# Nanobody substitutions against a Pseudomonadota monooxygenase

The target is a monooxygenase from Pseudomonadota, possibly a single domain of it: MSKKAFYVRHHAKPGKREEVKLIWEKYARAYVEGMKGQIYYVYGFDDTDPDVIIAYQLSDGEATSEDFVKQPWFADYQRETAALLAAPSELRSITPQWIKGDTV

The starting nanobody (VHH), numbered sequentially along its chain: QVQLAESGGGLVQPGGSLRLSCSASGGTVSFYGMGWYRQAPGKQRELVASIFLLGSGSTNYADSVKGRFTISRDNVEKRVYLEMNNLKPEDTAVYYCNAKALFNEYWGQGTQVTVSS

The predicted pose of the binder on its target:
Amino acid sequence: MSKKAFYVRHHAKPGKREEVKLIWEKYARAYVEGMKGQIYYVYGFDDTDPDVIIAYQLSDGEATSEDFVKQPWFADYQRETAALLAAPSELRSITPQWIKGDTV
Amino acid sequence: QVQLAESGGGLVQPGGSLRLSCSASGGTVSFYGMGWYRQAPGKQRELVASIFLLGSGSTNYADSVKGRFTISRDNVEKRVYLEMNNLKPEDTAVYYCNAKALFNEYWGQGTQVTVSS
Repeated sequence: MSKKAFYVRHHAKPGKREEVKLIWEKYARAYVEGMKGQIYYVYGFDDTDPDVIIAYQLSDGEATSEDFVKQPWFADYQRETAALLAAPSELRSITPQWIKGDTV
Repeated sequence: QVQLAESGGGLVQPGGSLRLSCSASGGTVSFYGMGWYRQAPGKQRELVASIFLLGSGSTNYADSVKGRFTISRDNVEKRVYLEMNNLKPEDTAVYYCNAKALFNEYWGQGTQVTVSS
């Protein structure tokens, strides 16, 4: 099974980055903690831009982001987060070409 | 600004075919889904077909178009298509491209499809 990575970048309104994180914790964190097939997941604050959050994950190919957007809480998550963003978030699906520590 | 541009509409005879195209431009916005909706005069806008743009690329169709319409994507060009075959008069509507970003939704201006003898 090939591994997949996903990258998300949020640009919060000035002073709202912590609130964006709290909404993610309210709706999404438990789902992410329970998601099978994830090798790691990082939800982080950009150290240079105080308004930016980057989340990055690596999965073993059975985890899908499609199920995330289909969750019954997703519309509420969208509405509460959208009010705090200064710009649309970036999403990227990434096919890894090499992963340190990965053996056949 | 994200802009969606539809093309490919027109007048066609019953039983005919059309191919709609939608391209997205403006900015660096990533979409997780795109699709086609339609609205006939006096009716509510309804989903026709959608495609998930991340992972498996699953598709969804309205029951009224299954087996006749096919949604597809061009990953390189940020474009989606709707192949419409065996068209019927009840398919007459304005067809709208839709794109879903994580926290925003976008609509095209619409393209008219008319199925008439």

Every structure and binding change below is a computational prediction, not a measurement.

## CDR1 and CDR3 against the helices and strands

Design 1 is p.Tyr32Phe/p.Phe52Leu/p.Phe103Leu. The modeled complex suggests that it binds far more weakly than the starting nanobody, which remains the reference. In the reference, binder Tyr32 (CDR1) rests on target Val69 and Phe74, and binder Phe52 (CDR2) on target Ser65, Glu66 and Val69. Binder Phe103 (CDR3) fills a largely nonpolar site formed by target His10, Tyr77, Gln78, Thr81, Ala82, Leu85 and Ser89. With a hydroxyl and two rings gone, no reliable pose emerges, and the loss cannot be assigned to one substitution.

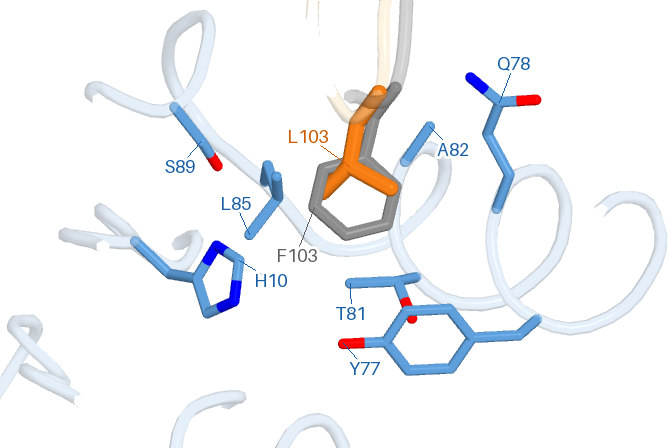
Close-up of p.Phe103Leu among target His10, Tyr77, Gln78, Thr81, Ala82, Leu85 and Ser89, with the old side chain gray, the new one orange and target residues blue. Dashes in these pictures mark polar contacts in a single prediction; the text follows the consensus of the predictions, so the two can differ.

In design 2, with p.Ser30Gly in place, the nanobody is predicted to bind better, and this becomes the reference. Binder Ser30 lies against target Leu91 and hydrogen-bonds to its backbone, whereas glycine only grazes it. Elsewhere, binder Leu54 gains target Phe6, and binder Leu102 trades target Phe74 for Val8. The serine's hydrogen bond appears dispensable, and giving it up may let the loops settle differently.

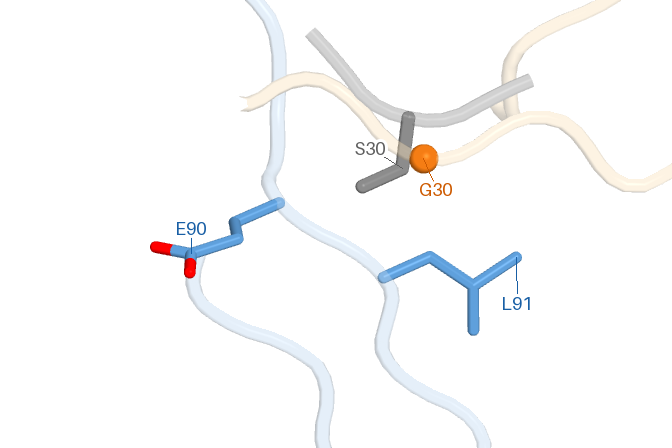
Close-up of p.Ser30Gly with target Glu90 and Leu91.

Due to p.Leu102Gly, the predicted interaction in design 3 is severely undermined. Binder Leu102, in CDR3, sits against target Val8 and Leu91 while its backbone hydrogen-bonds to target Gln78. With glycine, the model finds no convincing placement. Glycine could still make the backbone bond, so the likely cost is the lost hydrophobic side chain, perhaps along with a floppier loop.

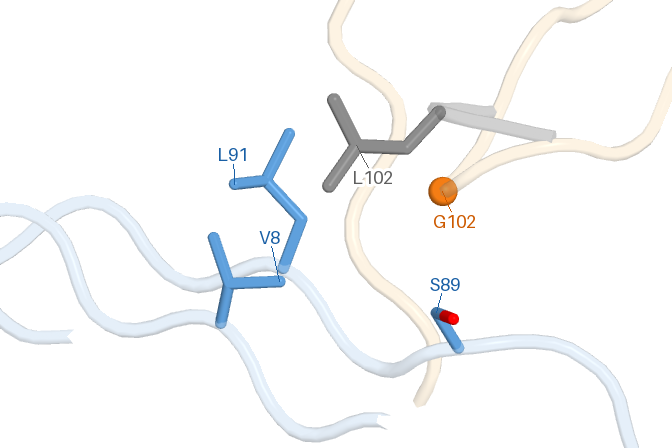
Close-up of p.Leu102Gly with target Val8, Ser89 and Leu91.

Design 4, p.Val29Pro/p.Phe103Ile/p.Tyr106Phe: predicted binding deteriorates relative to the reference. Binder Pro29 keeps the valine's contact with target Pro88 and adds backbone hydrogen bonds to target Leu91 and Arg92. Binder Phe106 also meets Pro88, which the tyrosine only brushes. Binder Ile103 occupies the phenylalanine's site but misses target Gln78. Meanwhile, binder Leu54 leaves target Phe6 and Leu91, and binder Leu102 shifts from target Leu91 to Phe74. The lost packing may outweigh the new bonds, though no substitution is isolated.

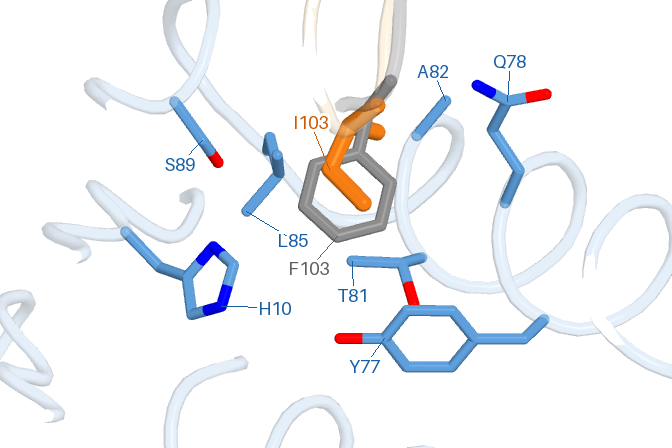
Close-up of p.Phe103Ile with target His10, Tyr77, Gln78, Thr81, Ala82, Leu85 and Ser89.

Design 5 carries p.Gly30Arg/p.Phe31Leu/p.Tyr32Phe, and the model suggests that binding loosens drastically. In the reference, binder Gly30 and Phe31 only skim target Leu91, while binder Tyr32 contacts target Val69 and Phe74. The rewritten CDR1 yields no dependable complex. Designs 1 and 5 share p.Tyr32Phe, which raises suspicion about the missing hydroxyl, but both contain other changes.

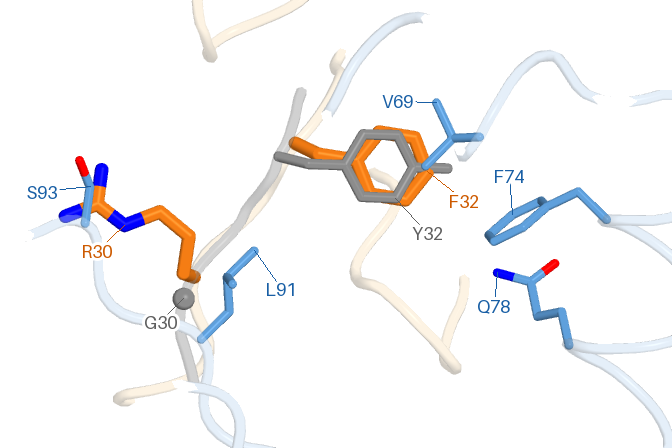
Close-up of p.Tyr32Phe and p.Gly30Arg with target Val69, Phe74, Gln78, Leu91 and Ser93.

## The Pro88 loop and the CDR2 face

With p.Tyr106Trp in place, design 6 is expected to bind about as well as the reference, and the substitution is not kept. At the end of CDR3, the larger indole lies against target Pro88, which the tyrosine scarcely reaches. Aromatic rings pair well with proline, but this contact alone brings no clear gain.

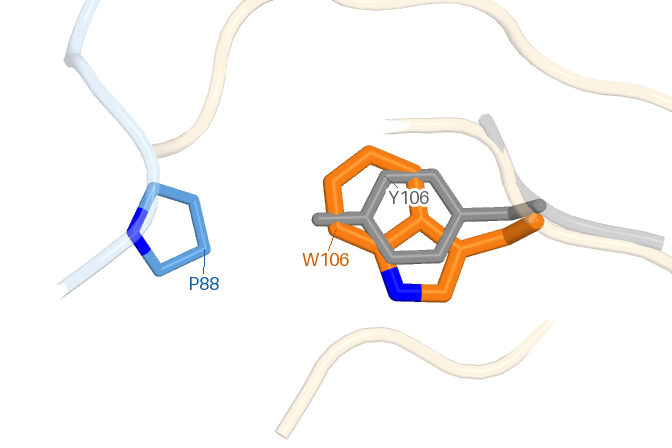
Close-up of p.Tyr106Trp with target Pro88.

Design 7 introduces p.Phe52Trp and leaves the predicted interaction essentially undisturbed, so the reference stands. Binder Phe52 covers target Ser65 and Glu66 on a helix, and tryptophan extends this to Val69. However, binder Tyr32 loses target Phe74, and binder Phe103 loses target Ala82. The bigger ring seems to fit, with its gain perhaps offset by those losses.

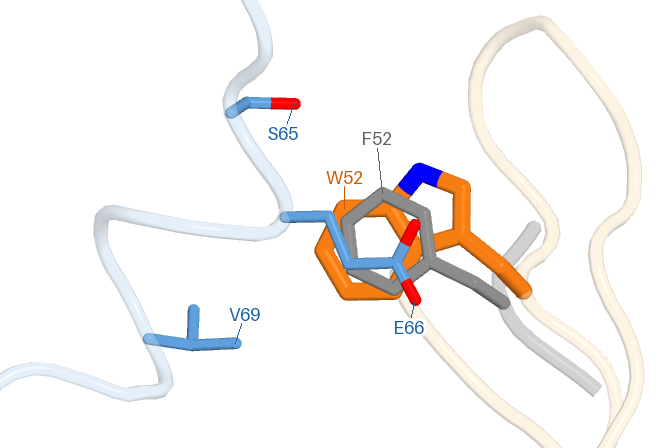
Close-up of p.Phe52Trp with target Ser65, Glu66 and Val69.

Design 8, p.Leu54Phe/p.Ala101Ser/p.Leu102Thr: computed binding falls far below the reference, and the pose becomes uncertain. In the reference, binder Leu54 touches target Phe6 and Leu91, and binder Ala101 is at the fringe of target Gln78. Binder Leu102 bonds to Gln78 through its backbone and contacts target Val8 and Leu91. A shorter, more polar threonine may suit that greasy surface poorly, consistent with design 3, but the other substitutions could also be responsible.

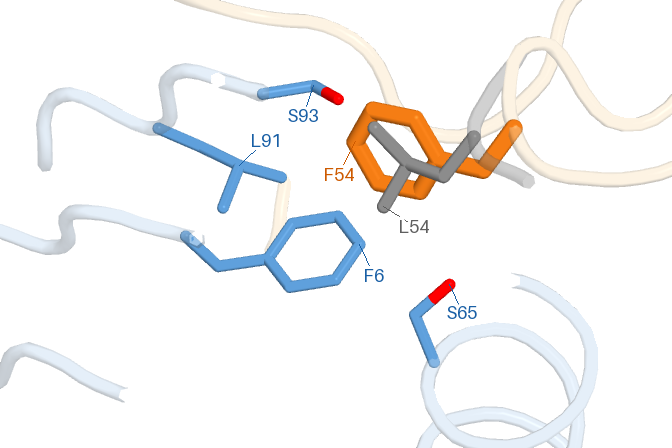
Close-up of p.Leu54Phe with target Phe6, Ser65, Leu91 and Ser93.

For design 9, the modeled complex suggests that p.Gly57Ser makes little difference to binding, and the reference is unchanged. Neither glycine nor serine at this CDR2 position holds a persistent contact with the target, which fits the neutral result.

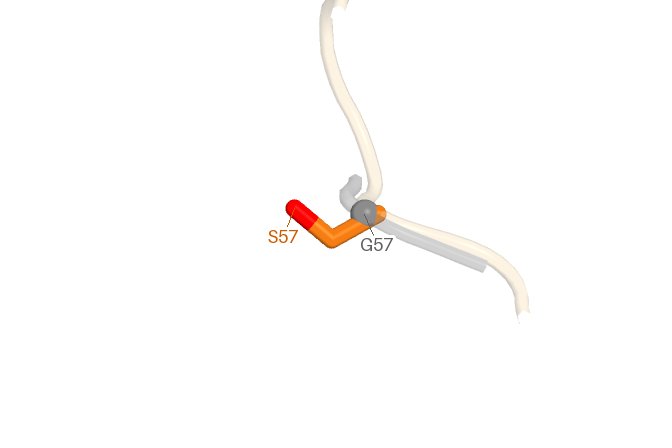
Close-up of p.Gly57Ser, with no target residue near enough to be drawn.

## CDR1 between Pro88 and Val69

With p.Gly30Tyr/p.Gly57Ser/p.Tyr106Trp in place, design 10 is predicted to bind better, and all three substitutions enter the reference. Where glycine only grazes target Leu91, binder Tyr30 spreads over target Pro88, Ser89 and Glu90. Binder Trp106 also meets Pro88, while binder Ser57 stays clear of the target. Binder Val29 gives up Pro88 and forms a backbone-to-backbone hydrogen bond with target Leu91. Binder Leu102 moves from target Val8 to Phe74, and binder Leu54 loses target Phe6.

The substitutions at 57 and 106 are each neutral alone, which points toward Tyr30 and its broad ring. It is not tested separately, however, so the gain belongs to the combination.

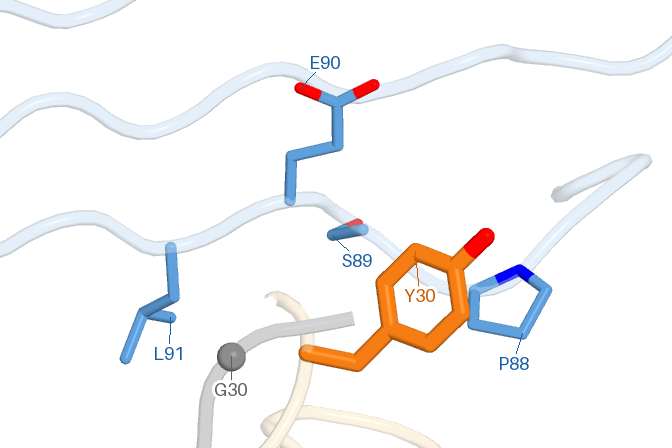
Close-up of p.Gly30Tyr with target Pro88, Ser89, Glu90 and Leu91.

Due to p.Tyr32Ala, the modeled interaction in design 11 is greatly weakened, with no trustworthy pose. In the current reference, binder Tyr32 leans on target Val69. That looks like a modest contact, yet this single substitution shows how much the prediction depends on the residue. The tyrosine may both cover the nonpolar valine and brace the surrounding binder loops, which a methyl group could not do.

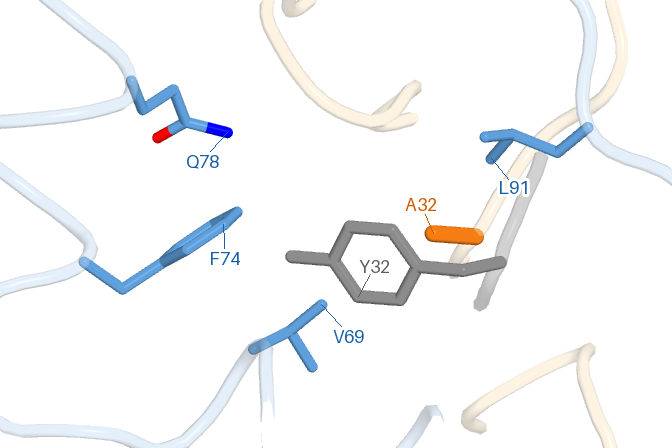
Close-up of p.Tyr32Ala with target Val69, Phe74, Gln78 and Leu91.

Design 12, p.Tyr30Val/p.Phe52Ser/p.Gly55Leu: predicted binding deteriorates sharply, and the model cannot settle on a complex. The design removes the binder ring over target Pro88, Ser89 and Glu90 and the one over target Ser65 and Glu66. It also adds bulk at binder Gly55, which lightly touches target Ser93. Lost packing and a strained CDR2 turn are both plausible, and this design cannot separate them.

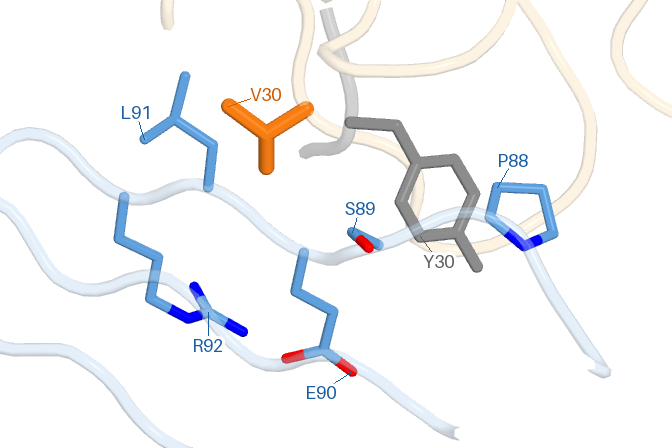
Close-up of p.Tyr30Val with target Pro88, Ser89, Glu90, Leu91 and Arg92.

For design 13, the model suggests that p.Gly33Ser leaves binding about where it is, so glycine stays. Although it adjoins Tyr32 in the binder, position 33 makes no lasting target contact with either residue, and the small side chain appears to be tolerated.

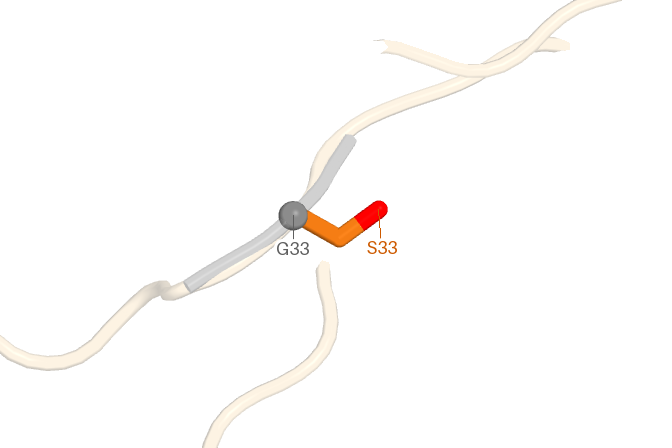
Close-up of p.Gly33Ser, with no target residue within drawing range.

## The loops around Gln78 and the Leu91 strand

With p.Ala101Gly in place, design 14 is expected to bind better and becomes the reference. Alanine and glycine at this CDR3 position both make only glancing contact with target Gln78. The one new contact is in CDR2, where binder Leu54 reaches target Arg92. Glycine may allow a more favorable CDR3 backbone, but the local contacts do not explain the gain.

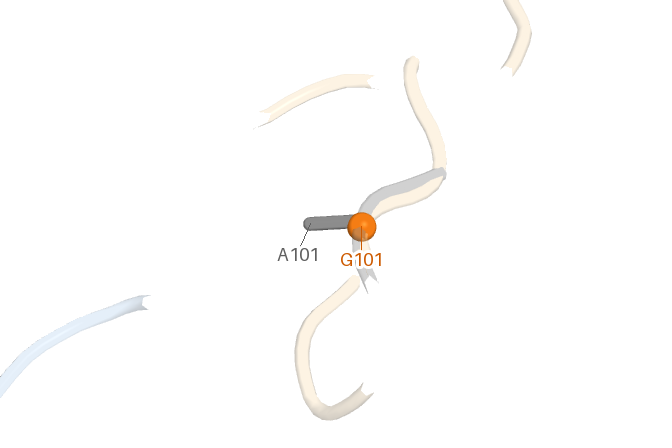
Close-up of p.Ala101Gly, with no target residue close enough to appear.

Due to p.Tyr30Gln/p.Phe31Tyr/p.Leu54Tyr, the predicted interaction in design 15 is badly undermined. Binder Gln30 retains target Pro88 but loses the tyrosine's contact with target Glu90. Binder Tyr31, like the phenylalanine, hardly reaches target Leu91. At binder position 54, tyrosine turns to target Phe6 and Ser93, abandoning the leucine's hold on Leu91 and Arg92. Binder Val29 also loses target Glu90 and Arg92. Together, the substitutions seem to loosen the grip on this strand, though their individual shares are unknown.

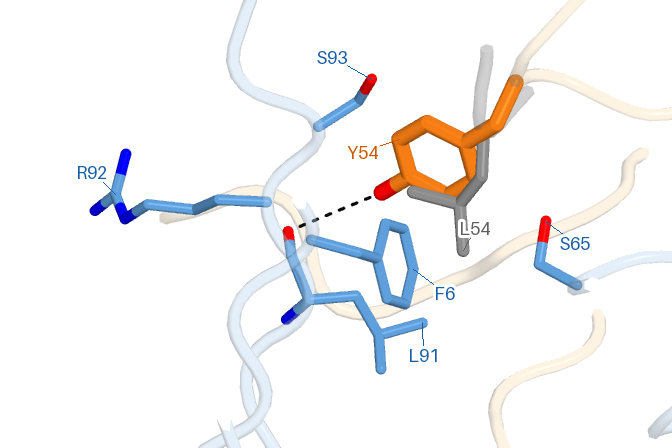
Close-up of p.Leu54Tyr with target Phe6, Ser65, Leu91, Arg92 and Ser93.

Design 16, p.Gly33Ser, now alongside Gly101: computed binding holds steady, and the reference stands. As in design 13, neither residue at binder position 33 engages the target consistently.

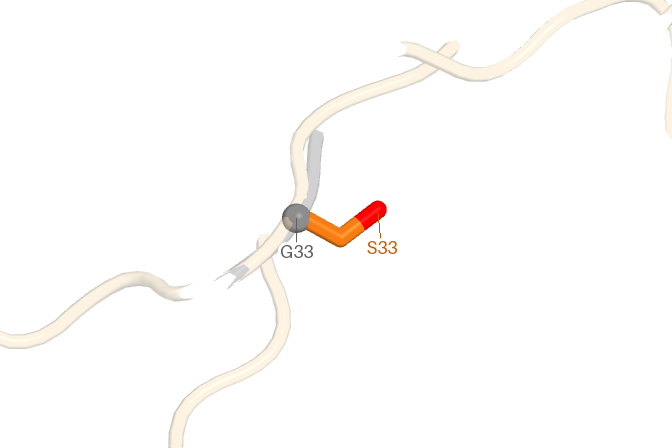
Close-up of p.Gly33Ser, again with no target residue near enough to be drawn.

## The whole interface

The best design overall is design 14, which differs from the start by p.Ser30Tyr/p.Gly57Ser/p.Ala101Gly/p.Tyr106Trp. It is predicted to bind far better than the starting nanobody, and its interface is modeled with confidence.

Its sequence: QVQLAESGGGLVQPGGSLRLSCSASGGTVYFYGMGWYRQAPGKQRELVASIFLLGSSSTNYADSVKGRFTISRDNVEKRVYLEMNNLKPEDTAVYYCNAKGLFNEWWGQGTQVTVSS

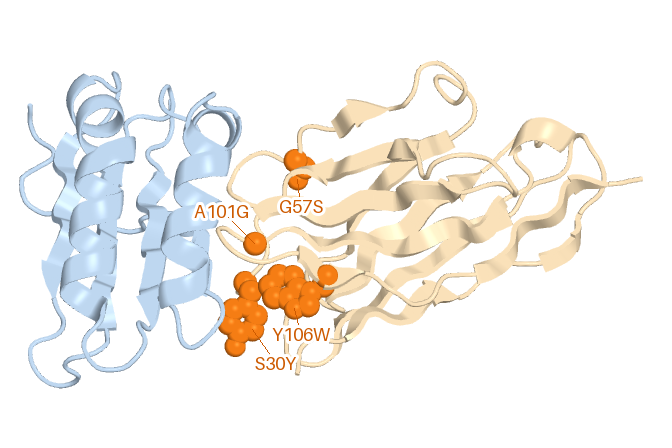
The whole final complex, with the target pale blue, the binder pale orange and the side chains that differ from the start as orange spheres.

On the target's helices, the predictions favor large hydrophobic and aromatic side chains. Binder Leu102 contacts target Phe74, bridges to Leu91 on the strand and hydrogen-bonds to Gln78 through its backbone, while binder Tyr32 covers target Val69. These two have the clearest single-substitution support. Binder Phe103 fills the site around target His10, Tyr77, Thr81 and Leu85, although its replacements are tested only in combinations. Binder position 52 accepts phenylalanine or tryptophan over target Ser65 and Glu66, and binder Ser58 hydrogen-bonds to that glutamate.

Along target Pro88 to Ser93, the predictions favor backbone hydrogen bonds flanked by close packing. Binder Val29 pairs with the backbone of target Leu91, binder Gly55 bonds through its backbone to target Ser93, and binder Leu54 lies on target Leu91 and Arg92. Binder Tyr30, Asn104 and Trp106 gather around target Pro88. Glycine is preferred to alanine at binder position 101, while positions 33 and 57 take glycine or serine about equally.

The predictions argue most directly against stripping the side chain from binder position 32 or 102. More tentatively, they disfavor combinations that replace the ring at 52 or 103 with a smaller group, remove the hydroxyl at 32 or put an aromatic at 54. An added contact or hydrogen bond is no assurance of better predicted binding, especially when packing is lost elsewhere.